Side-chain replacements in a nanobody directed at a helix-turn-helix protein

The target was a DNA-binding helix-turn-helix protein from Bacillota.

Target sequence: MLMAVQYNKLFKMMIDRKMTNNQLAKQAGISLNIITRLKRDEYIAMQTIEKICIALDCGVDDILEFIPESQQ

Starting nanobody (VHH) sequence, numbered sequentially: QVQLVESGGGMVQPGGSLRLSCAASGFTVSSHPMSWVRRAPGKGPEWVSYISSKWGAGLYADSVKGRFTISRDNAKNTLYLQMNSLKPEDTALYYCARGLGVNLNYDYWGQGTQVTVSS

The two are predicted to dock like this:
């Protein structure tokens, strides 16, 4: 079974905290292109995930999850 | 009751060092993200540095990276900002603040400590 990553949790957290894409990029020290890739649920380097977790003061399981691709 | 009290400001020549302290009461400093924010004369607030609660990891504005170090001493319930290689543009009123600071919105602020860098 093939798994897919989703970052829905990250973007929900951003909505709850009223955080814009630019604010996340600046706080985490990442590019806006990385945020576009996150919105497309692409795999992202673990170092980038680390930067996001530090900036948001959260764990990895607070921003991403793995979902089986065979489930809609 | 949450209070944040800054100290350690003063006058220093360019190239000098200062260590700012922020004594916290009413909460445990290690259980919240904490920041330093500064306000230069005639300017709006500028974020300087942040330390995460969960990771104890510091982040810095580009203008201070490599010169300033944020830290905390949990036994003294105190946040610090070690400032080295100070420049005249570092002259400002420095505040410690509690929270993530989205749009500079912190839930508690100190009263500030003045840092003046001039020859």
């Amino acid at each position: 079974m093939l798994m897919a990553v989703q970052y829905n949790k990250l973007f929900k957290m951003m909505i709850d905290r009223k955080m814009t894409n630019n604010q996340l990029a600046k706080q985490a020290g990442i590019s806006l292109n990385i945020i576009t890739r996150l919105k497309r649920d692409e795999y992202i380097a673990m170092q980038t995930i680390e930067k996001i977790c530090i900036a948001l003061d959260c764990g990895v399981d607070d921003i991403l999850e793995f979902i089986p691709e065979s489930q809609q | 009751q949450v209070q944040l009290v800054e100290s350690g400001g003063g006058m220093v020549q360019p190239g000098g060092s200062l260590r700012l302290s922020c004594a916290a009461s009413g909460f445990t400093v290690s259980s919240h993200p904490m920041s330093w924010v500064r306000r230069a004369p005639g300017k709006g607030p500028e974020w300087v540095s942040y330390i995460s609660s969960k990771w104890g990891a510091g982040l810095y504005a580009d203008s201070v990276k490599g010169r300033f170090t944020i830290s905390r001493d949990n036994a003294k319930n105190t946040l610090y900002l070690q400032m080295n290689s100070l420049k005249p543009e570092d002259t400002a009123l420095y505040y410690c603040a509690r929270g993530l600071g989205v749009n500079l919105n912190y839930d508690y602020w100190g009263q500030g400590t003045q840092v003046t860098v001039s020859s």

All structures and binding outcomes described here were computational predictions, and none was measured.

1. L59T+V102W was predicted to be neutral relative to the starting design, which remained the parent sequence. In CDR3, V102 had packed against target M19 and Q23, and the larger tryptophan also reached R17, K18 and Q27. In CDR2, L59 had rested against target Q27, I54 and A55, whereas the shorter threonine only grazed Q27 and I54. Binder S52 gained contact with target I54, and binder L100 lost contact with target R17. These gains and losses may have offset each other.

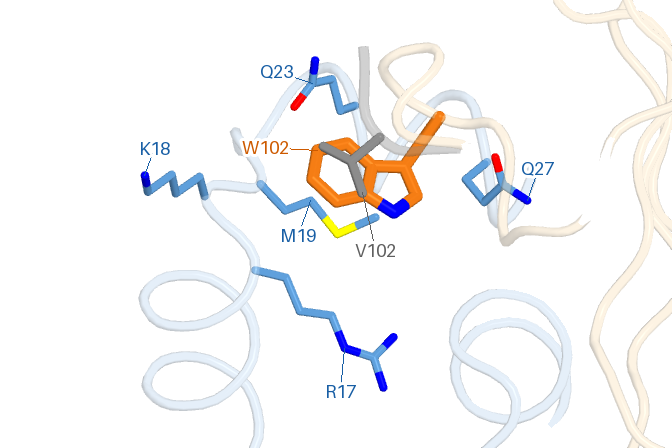
V102W beside target R17, K18, M19, Q23 and Q27, with the old side chain in gray, the new one in orange and target residues in blue. Here and below, any dashes link polar atoms that lie close in one sampled model; only those that persist from model to model count as bonds in the text.

2. W55Y+L100F had higher predicted affinity and became the parent sequence. In CDR2, tyrosine preserved the tryptophan's packing against target I54 and C58 and its hydrogen bond to the C58 backbone, while adding contact with C53. In CDR3, L100 had met only target R17, but the phenylalanine ring extended to L56 and D57 as well. Broader packing at either position could have accounted for the gain.

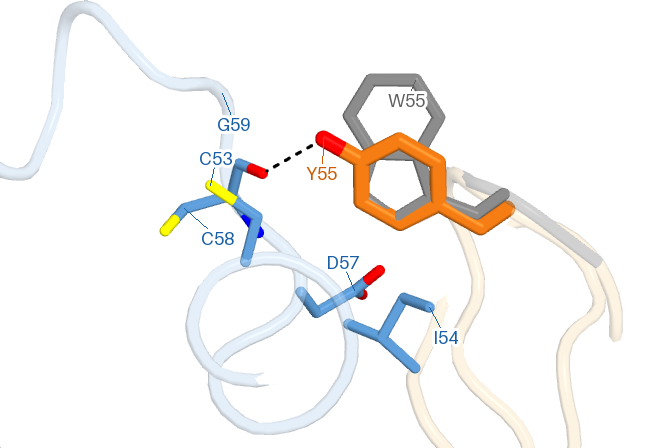
W55Y with target C53, I54, D57, C58 and G59.

3. With A57V+V102I, predicted binding was stronger, and both replacements were carried forward. Binder residue 57, in CDR2, still lay against target I54. Residue 102 still packed against target Q23, K26 and Q27, with a hydrogen bond from its backbone to Q27. Elsewhere, a backbone hydrogen bond to target Q27 passed from binder G101 to F100, and binder N105 gained a bond to the target R17 backbone. The slightly larger aliphatic side chains may have filled the same sites more completely.

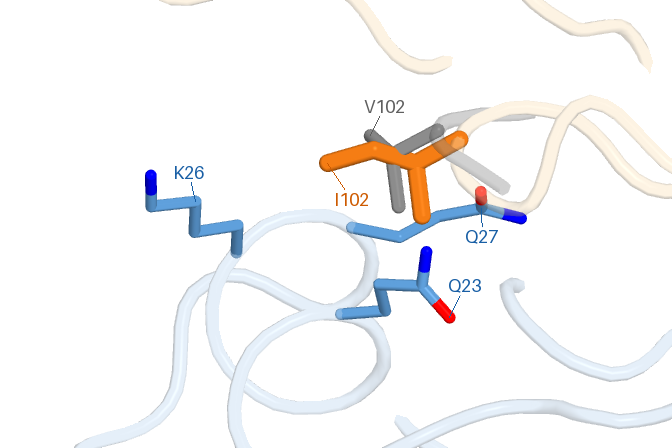
V102I with target Q23, K26 and Q27.

4. Y55L+V57L was predicted to be strongly deleterious and was discarded. In the parent sequence, Y55 packed against target C53, I54 and C58 and hydrogen-bonded to the C58 backbone, while V57 also contacted I54. The variant could not be placed reliably on the target, so its contacts were unknown. Leucine has neither the ring nor the hydroxyl of tyrosine, which may have mattered at position 55, although a poor fit at 57 was also possible.

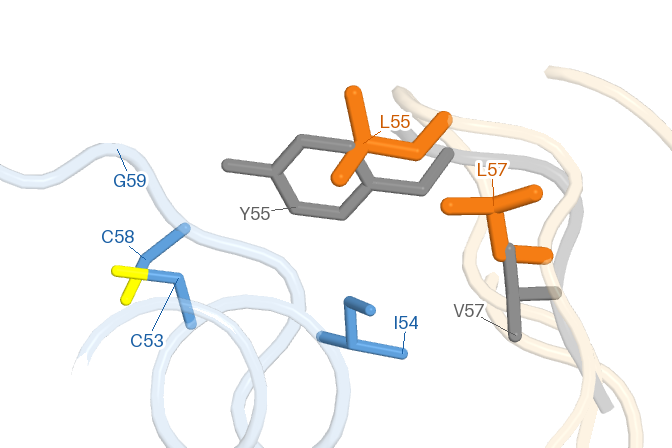
Y55L+V57L with target C53, I54, C58 and G59.

5. S52E+I102Y gave much lower predicted affinity, leaving the parent sequence unchanged. Binder S52, in CDR2, had lain against target D57, and I102 against target Q23, K26 and Q27. No dependable model of the new complex emerged. Glutamate would bring a negative charge close to target D57, and tyrosine would change the shape presented to the target helix, but neither explanation was tested alone.

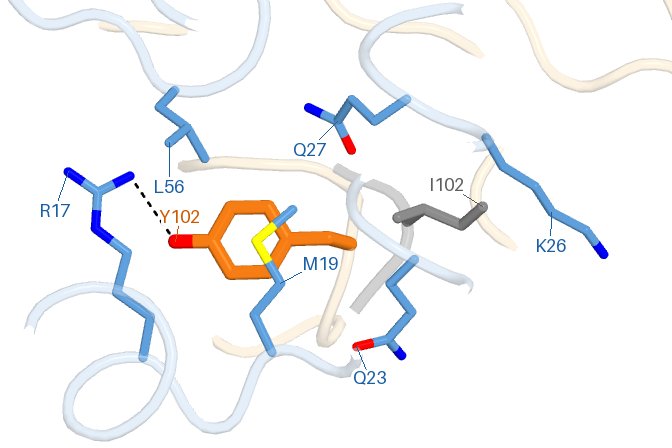
I102Y with target R17, M19, Q23, K26, Q27 and L56.

6. For S53R+N103R, predicted binding was much weaker, and the variant was set aside. The backbone of binder S53, in CDR2, had hydrogen-bonded to target D57. N103, in CDR3, had bonded to the target R17 backbone and packed against M19. The variant's binding geometry was uncertain. Long, cationic arginines may have been hard to accommodate at these close contacts, particularly near target R17 and K18.

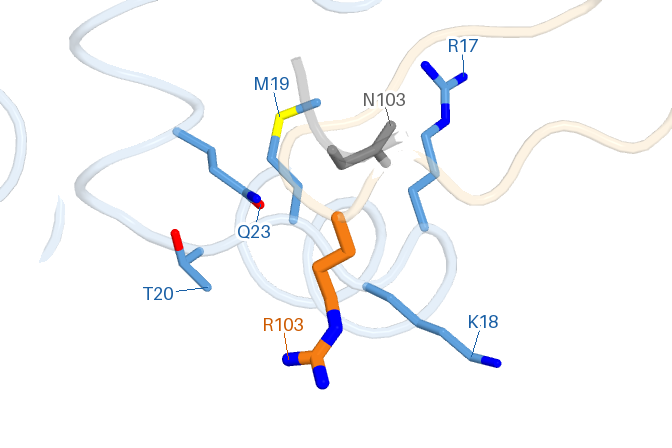
N103R, superimposed on the pose of the parent sequence, with target R17, K18, M19, T20 and Q23.

7. F100P+N105D, both in CDR3, lowered predicted affinity and was not retained. Proline kept the backbone hydrogen bond to target Q27 but gave up the ring's packing against R17, L56 and D57. Aspartate at binder position 105 made no persistent target contact, whereas asparagine had bonded to the R17 backbone. That loss was consistent with exchanging an amide, which can donate a hydrogen bond, for a carboxylate, which cannot. Either replacement could have been responsible for the decline.

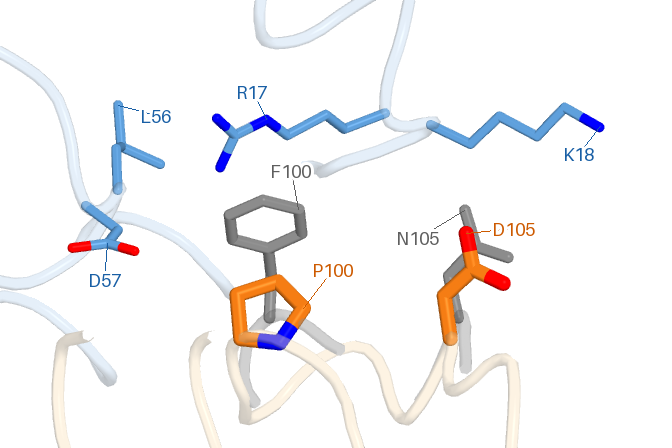
F100P+N105D with target R17, K18, L56 and D57.

8. Y50R+S53Y was predicted to be highly deleterious, so the parent sequence was kept. Binder Y50, in CDR2, had hydrogen-bonded to the backbone of target I54, A55 and D57 and packed against A55, while the S53 backbone bonded to D57. Modelling gave no trustworthy arrangement for the variant. A flexible arginine may have failed to reproduce the tyrosine's bonding geometry, and added bulk at 53 may have disturbed the loop.

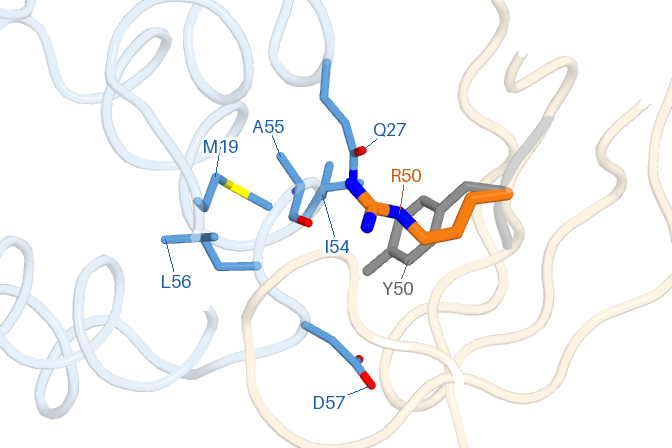
Y50R, overlaid on the pose of the parent sequence, with target M19, Q27, I54, A55, L56 and D57.

9. F100D+G101S showed weaker predicted binding and was dropped. In CDR3, serine formed a hydrogen bond to target Q27, which G101 had only brushed. Aspartate, however, lost the phenylalanine's packing against target R17, L56 and D57 and its backbone bond to Q27, making only marginal contact with R17, M19 and Q27. No salt bridge to R17 appeared, and the serine's new bond apparently did not compensate for the losses.

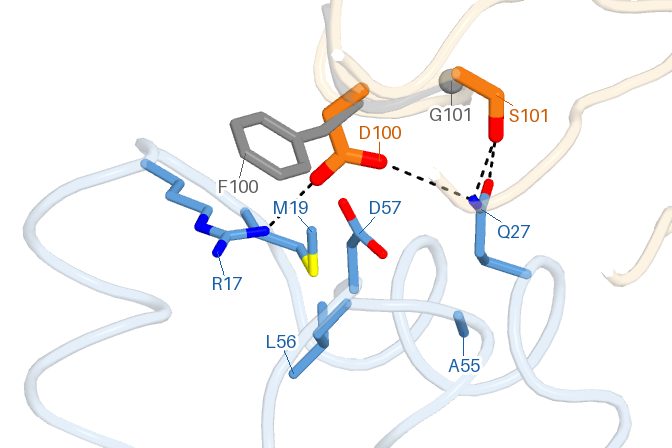
F100D+G101S with target R17, M19, Q27, A55, L56 and D57.

10. V57I+F100A was predicted to be deleterious and was not adopted. Isoleucine contacted target I54 as valine had, but alanine merely skimmed target Q27 and A55, without the packing or backbone bond of F100. Binder N103 gained a hydrogen bond to the target K18 backbone, and binder Y50 lost its bond to the A55 backbone. Together with variants 7 and 9, this suggested a need for a large side chain at 100, although each carried a second replacement.

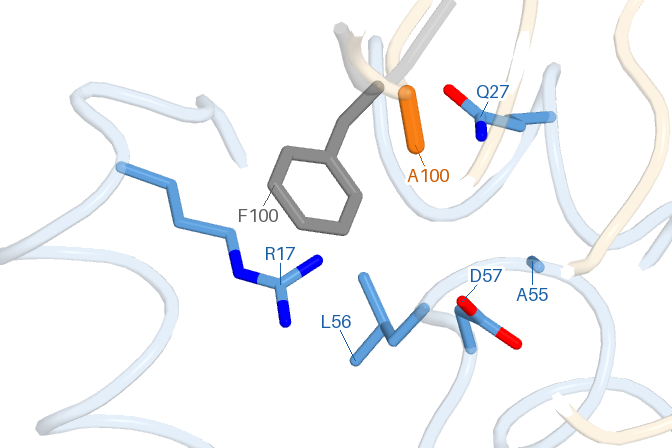
F100A with target R17, Q27, A55, L56 and D57.

11. Y55W+F100L, which restored the starting residues at both positions, had much lower predicted affinity and was rejected. Tryptophan kept the contacts with target I54 and C58, including the hydrogen bond, but lost C53. Leucine reached target R17 and L56 but lacked the D57 contact and the backbone bond to Q27. The result supported variant 2 in a new background, again without separating the two positions.

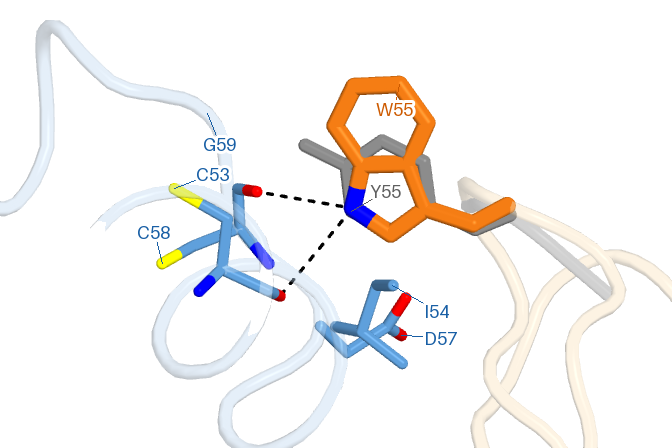
Y55W with target C53, I54, D57, C58 and G59.

12. With Y50L+N103Y, predicted binding was far weaker, and the parent sequence stood. Leucine lost the hydrogen bonds of Y50 to the target backbone at I54, A55 and D57, and scarcely reached Q27 and A55. Tyrosine at 103 packed against target Q23 in place of the asparagine's contacts with R17 and M19. Target Q27 also lost its packing with binder L59 and its bond to the F100 backbone. Trading backbone hydrogen bonds for limited packing probably contributed to the decline.

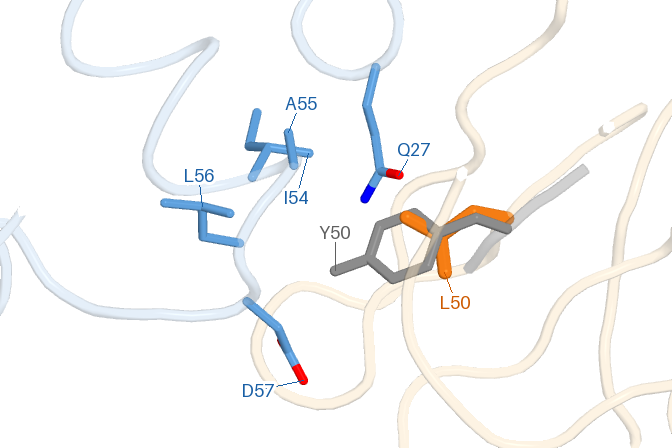
Y50L with target Q27, I54, A55, L56 and D57.

13. P33S+N103D sharply lowered predicted affinity and was not carried forward. In CDR1, serine gained a hydrogen bond to target D57, which proline had hardly contacted. Aspartate at 103 lost the bond to the target R17 backbone and the packing against M19, only grazing R17 and Q23. Binder Y50 also lost its bond to target D57, and target Q27 lost its L59 packing and F100 bond. Removing the amide donor or the proline's rigidity may have unsettled the wider interface.

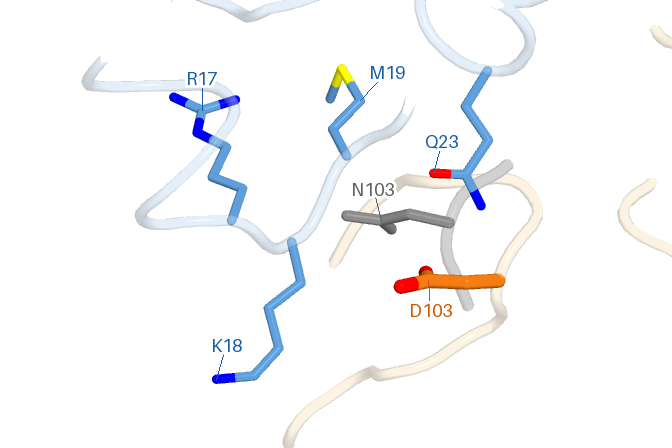
N103D with target R17, K18, M19 and Q23.

14. G101D+I102L was predicted to be beneficial and became the parent sequence. Whereas glycine had only brushed target Q27, aspartate hydrogen-bonded to target Q23, whose amide is a suitable donor for a carboxylate. Leucine gave up the isoleucine's contact with Q23 but kept the packing against K26 and Q27 and the backbone bond to Q27. Binder K54 gained packing against target G59, and binder F100 against target Q27 and A55. Binder Y50 lost its A55 contacts and its bond to D57. The new hydrogen bond and redistributed packing may have outweighed those losses.

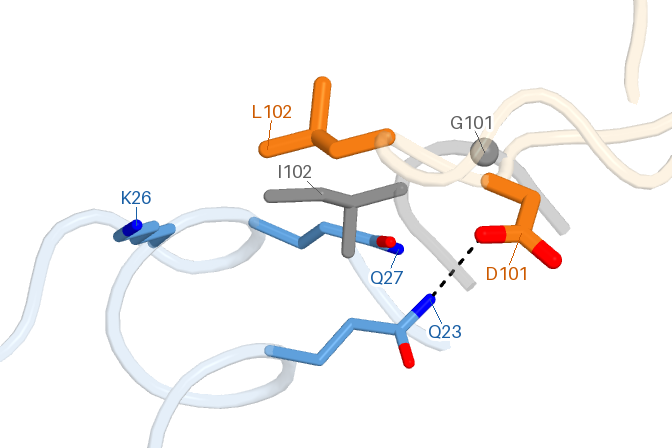
G101D+I102L with target Q23, K26 and Q27.

15. For Y55F+L102H, predicted affinity was much lower, and neither replacement was kept. Phenylalanine preserved packing against target C53, I54 and C58 but, lacking the hydroxyl, lost the bond to the C58 backbone. Histidine made the same contacts with target K26 and Q27 as leucine. Binder K54 shifted from target G59 to D57, and binder L59 gained contact with A55. The missing hydrogen bond was a plausible cause, although a more polar side chain beside target K26 may also have been costly.

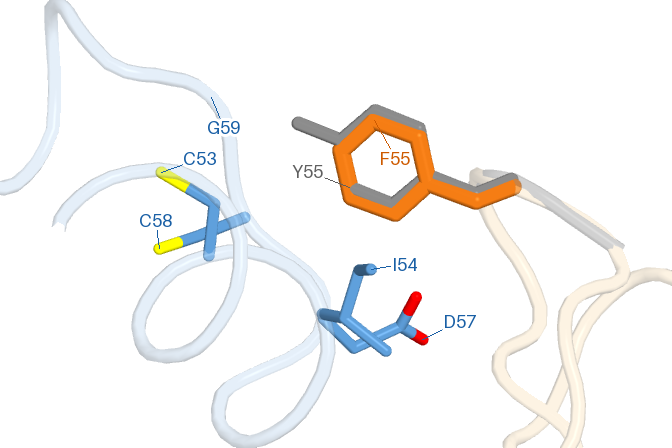
Y55F with target C53, I54, D57, C58 and G59.

16. P33L+Y50P gave far weaker predicted binding and did not displace the parent sequence. Binder P33 had made slight contact with target D57, and Y50 had hydrogen-bonded to the target I54 backbone. No reliable complex was obtained from which to read new contacts. Proline at 50 removed the hydroxyl and could have distorted the strand leading into CDR2, while leucine at 33 could have altered CDR1.

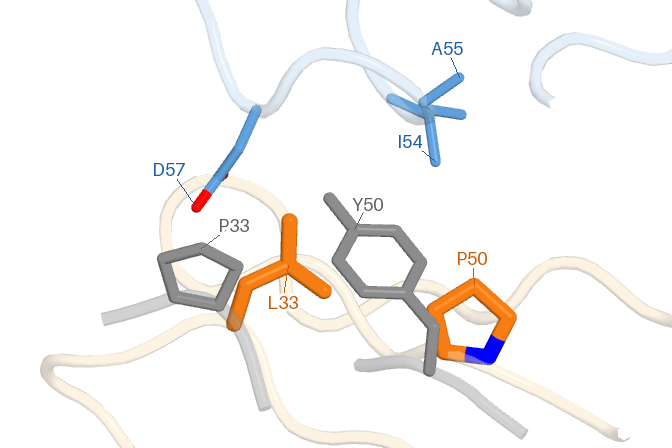
P33L+Y50P with target I54, A55 and D57.

The best design overall was variant 14, which carried W55Y+A57V+L100F+G101D+V102L relative to the start. Its predicted affinity was much higher than that of the starting nanobody, and its interface was modelled with confidence.

Final sequence: QVQLVESGGGMVQPGGSLRLSCAASGFTVSSHPMSWVRRAPGKGPEWVSYISSKYGVGLYADSVKGRFTISRDNAKNTLYLQMNSLKPEDTALYYCARGFDLNLNYDYWGQGTQVTVSS

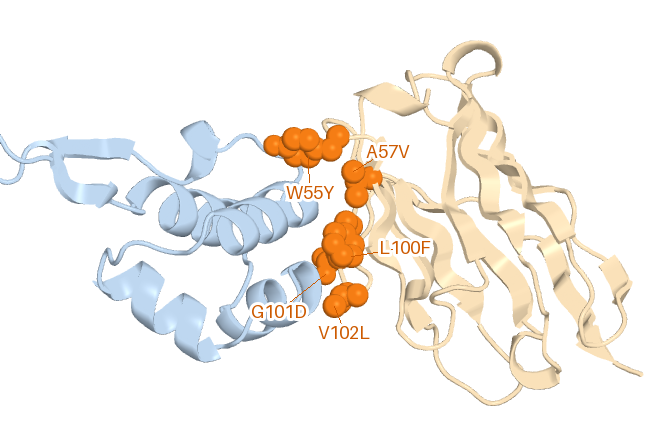
The final complex, with the target in pale blue, the binder in pale orange and side chains that differ from the start as orange spheres.

Taken together, the predictions favored a binder that engaged target C53 to G59 through CDR2 and the helical residues Q23, K26 and Q27 through CDR3. In CDR2, they favored tyrosines at 50 and 55, able to hydrogen-bond to the target backbone, with aliphatic V57 and L59 against target I54 and the backbones of S53 and K54 bonded to target D57. In CDR3, the preferred combination was an aromatic F100, an acceptor such as D101 for target Q23, an aliphatic residue at 102 against K26 and Q27, and the small neutral amide of N103, which bonded to Q23 in the final model.

Because replacements were always paired, preferences at single positions remained inferences. With that limit, the predictions argued against removing either tyrosine hydroxyl, shrinking residue 100, or exchanging N103 for a charged or bulky residue. They also disfavored variants that replaced P33 or put an acidic residue at 52 or a large one at 53, all close to target D57.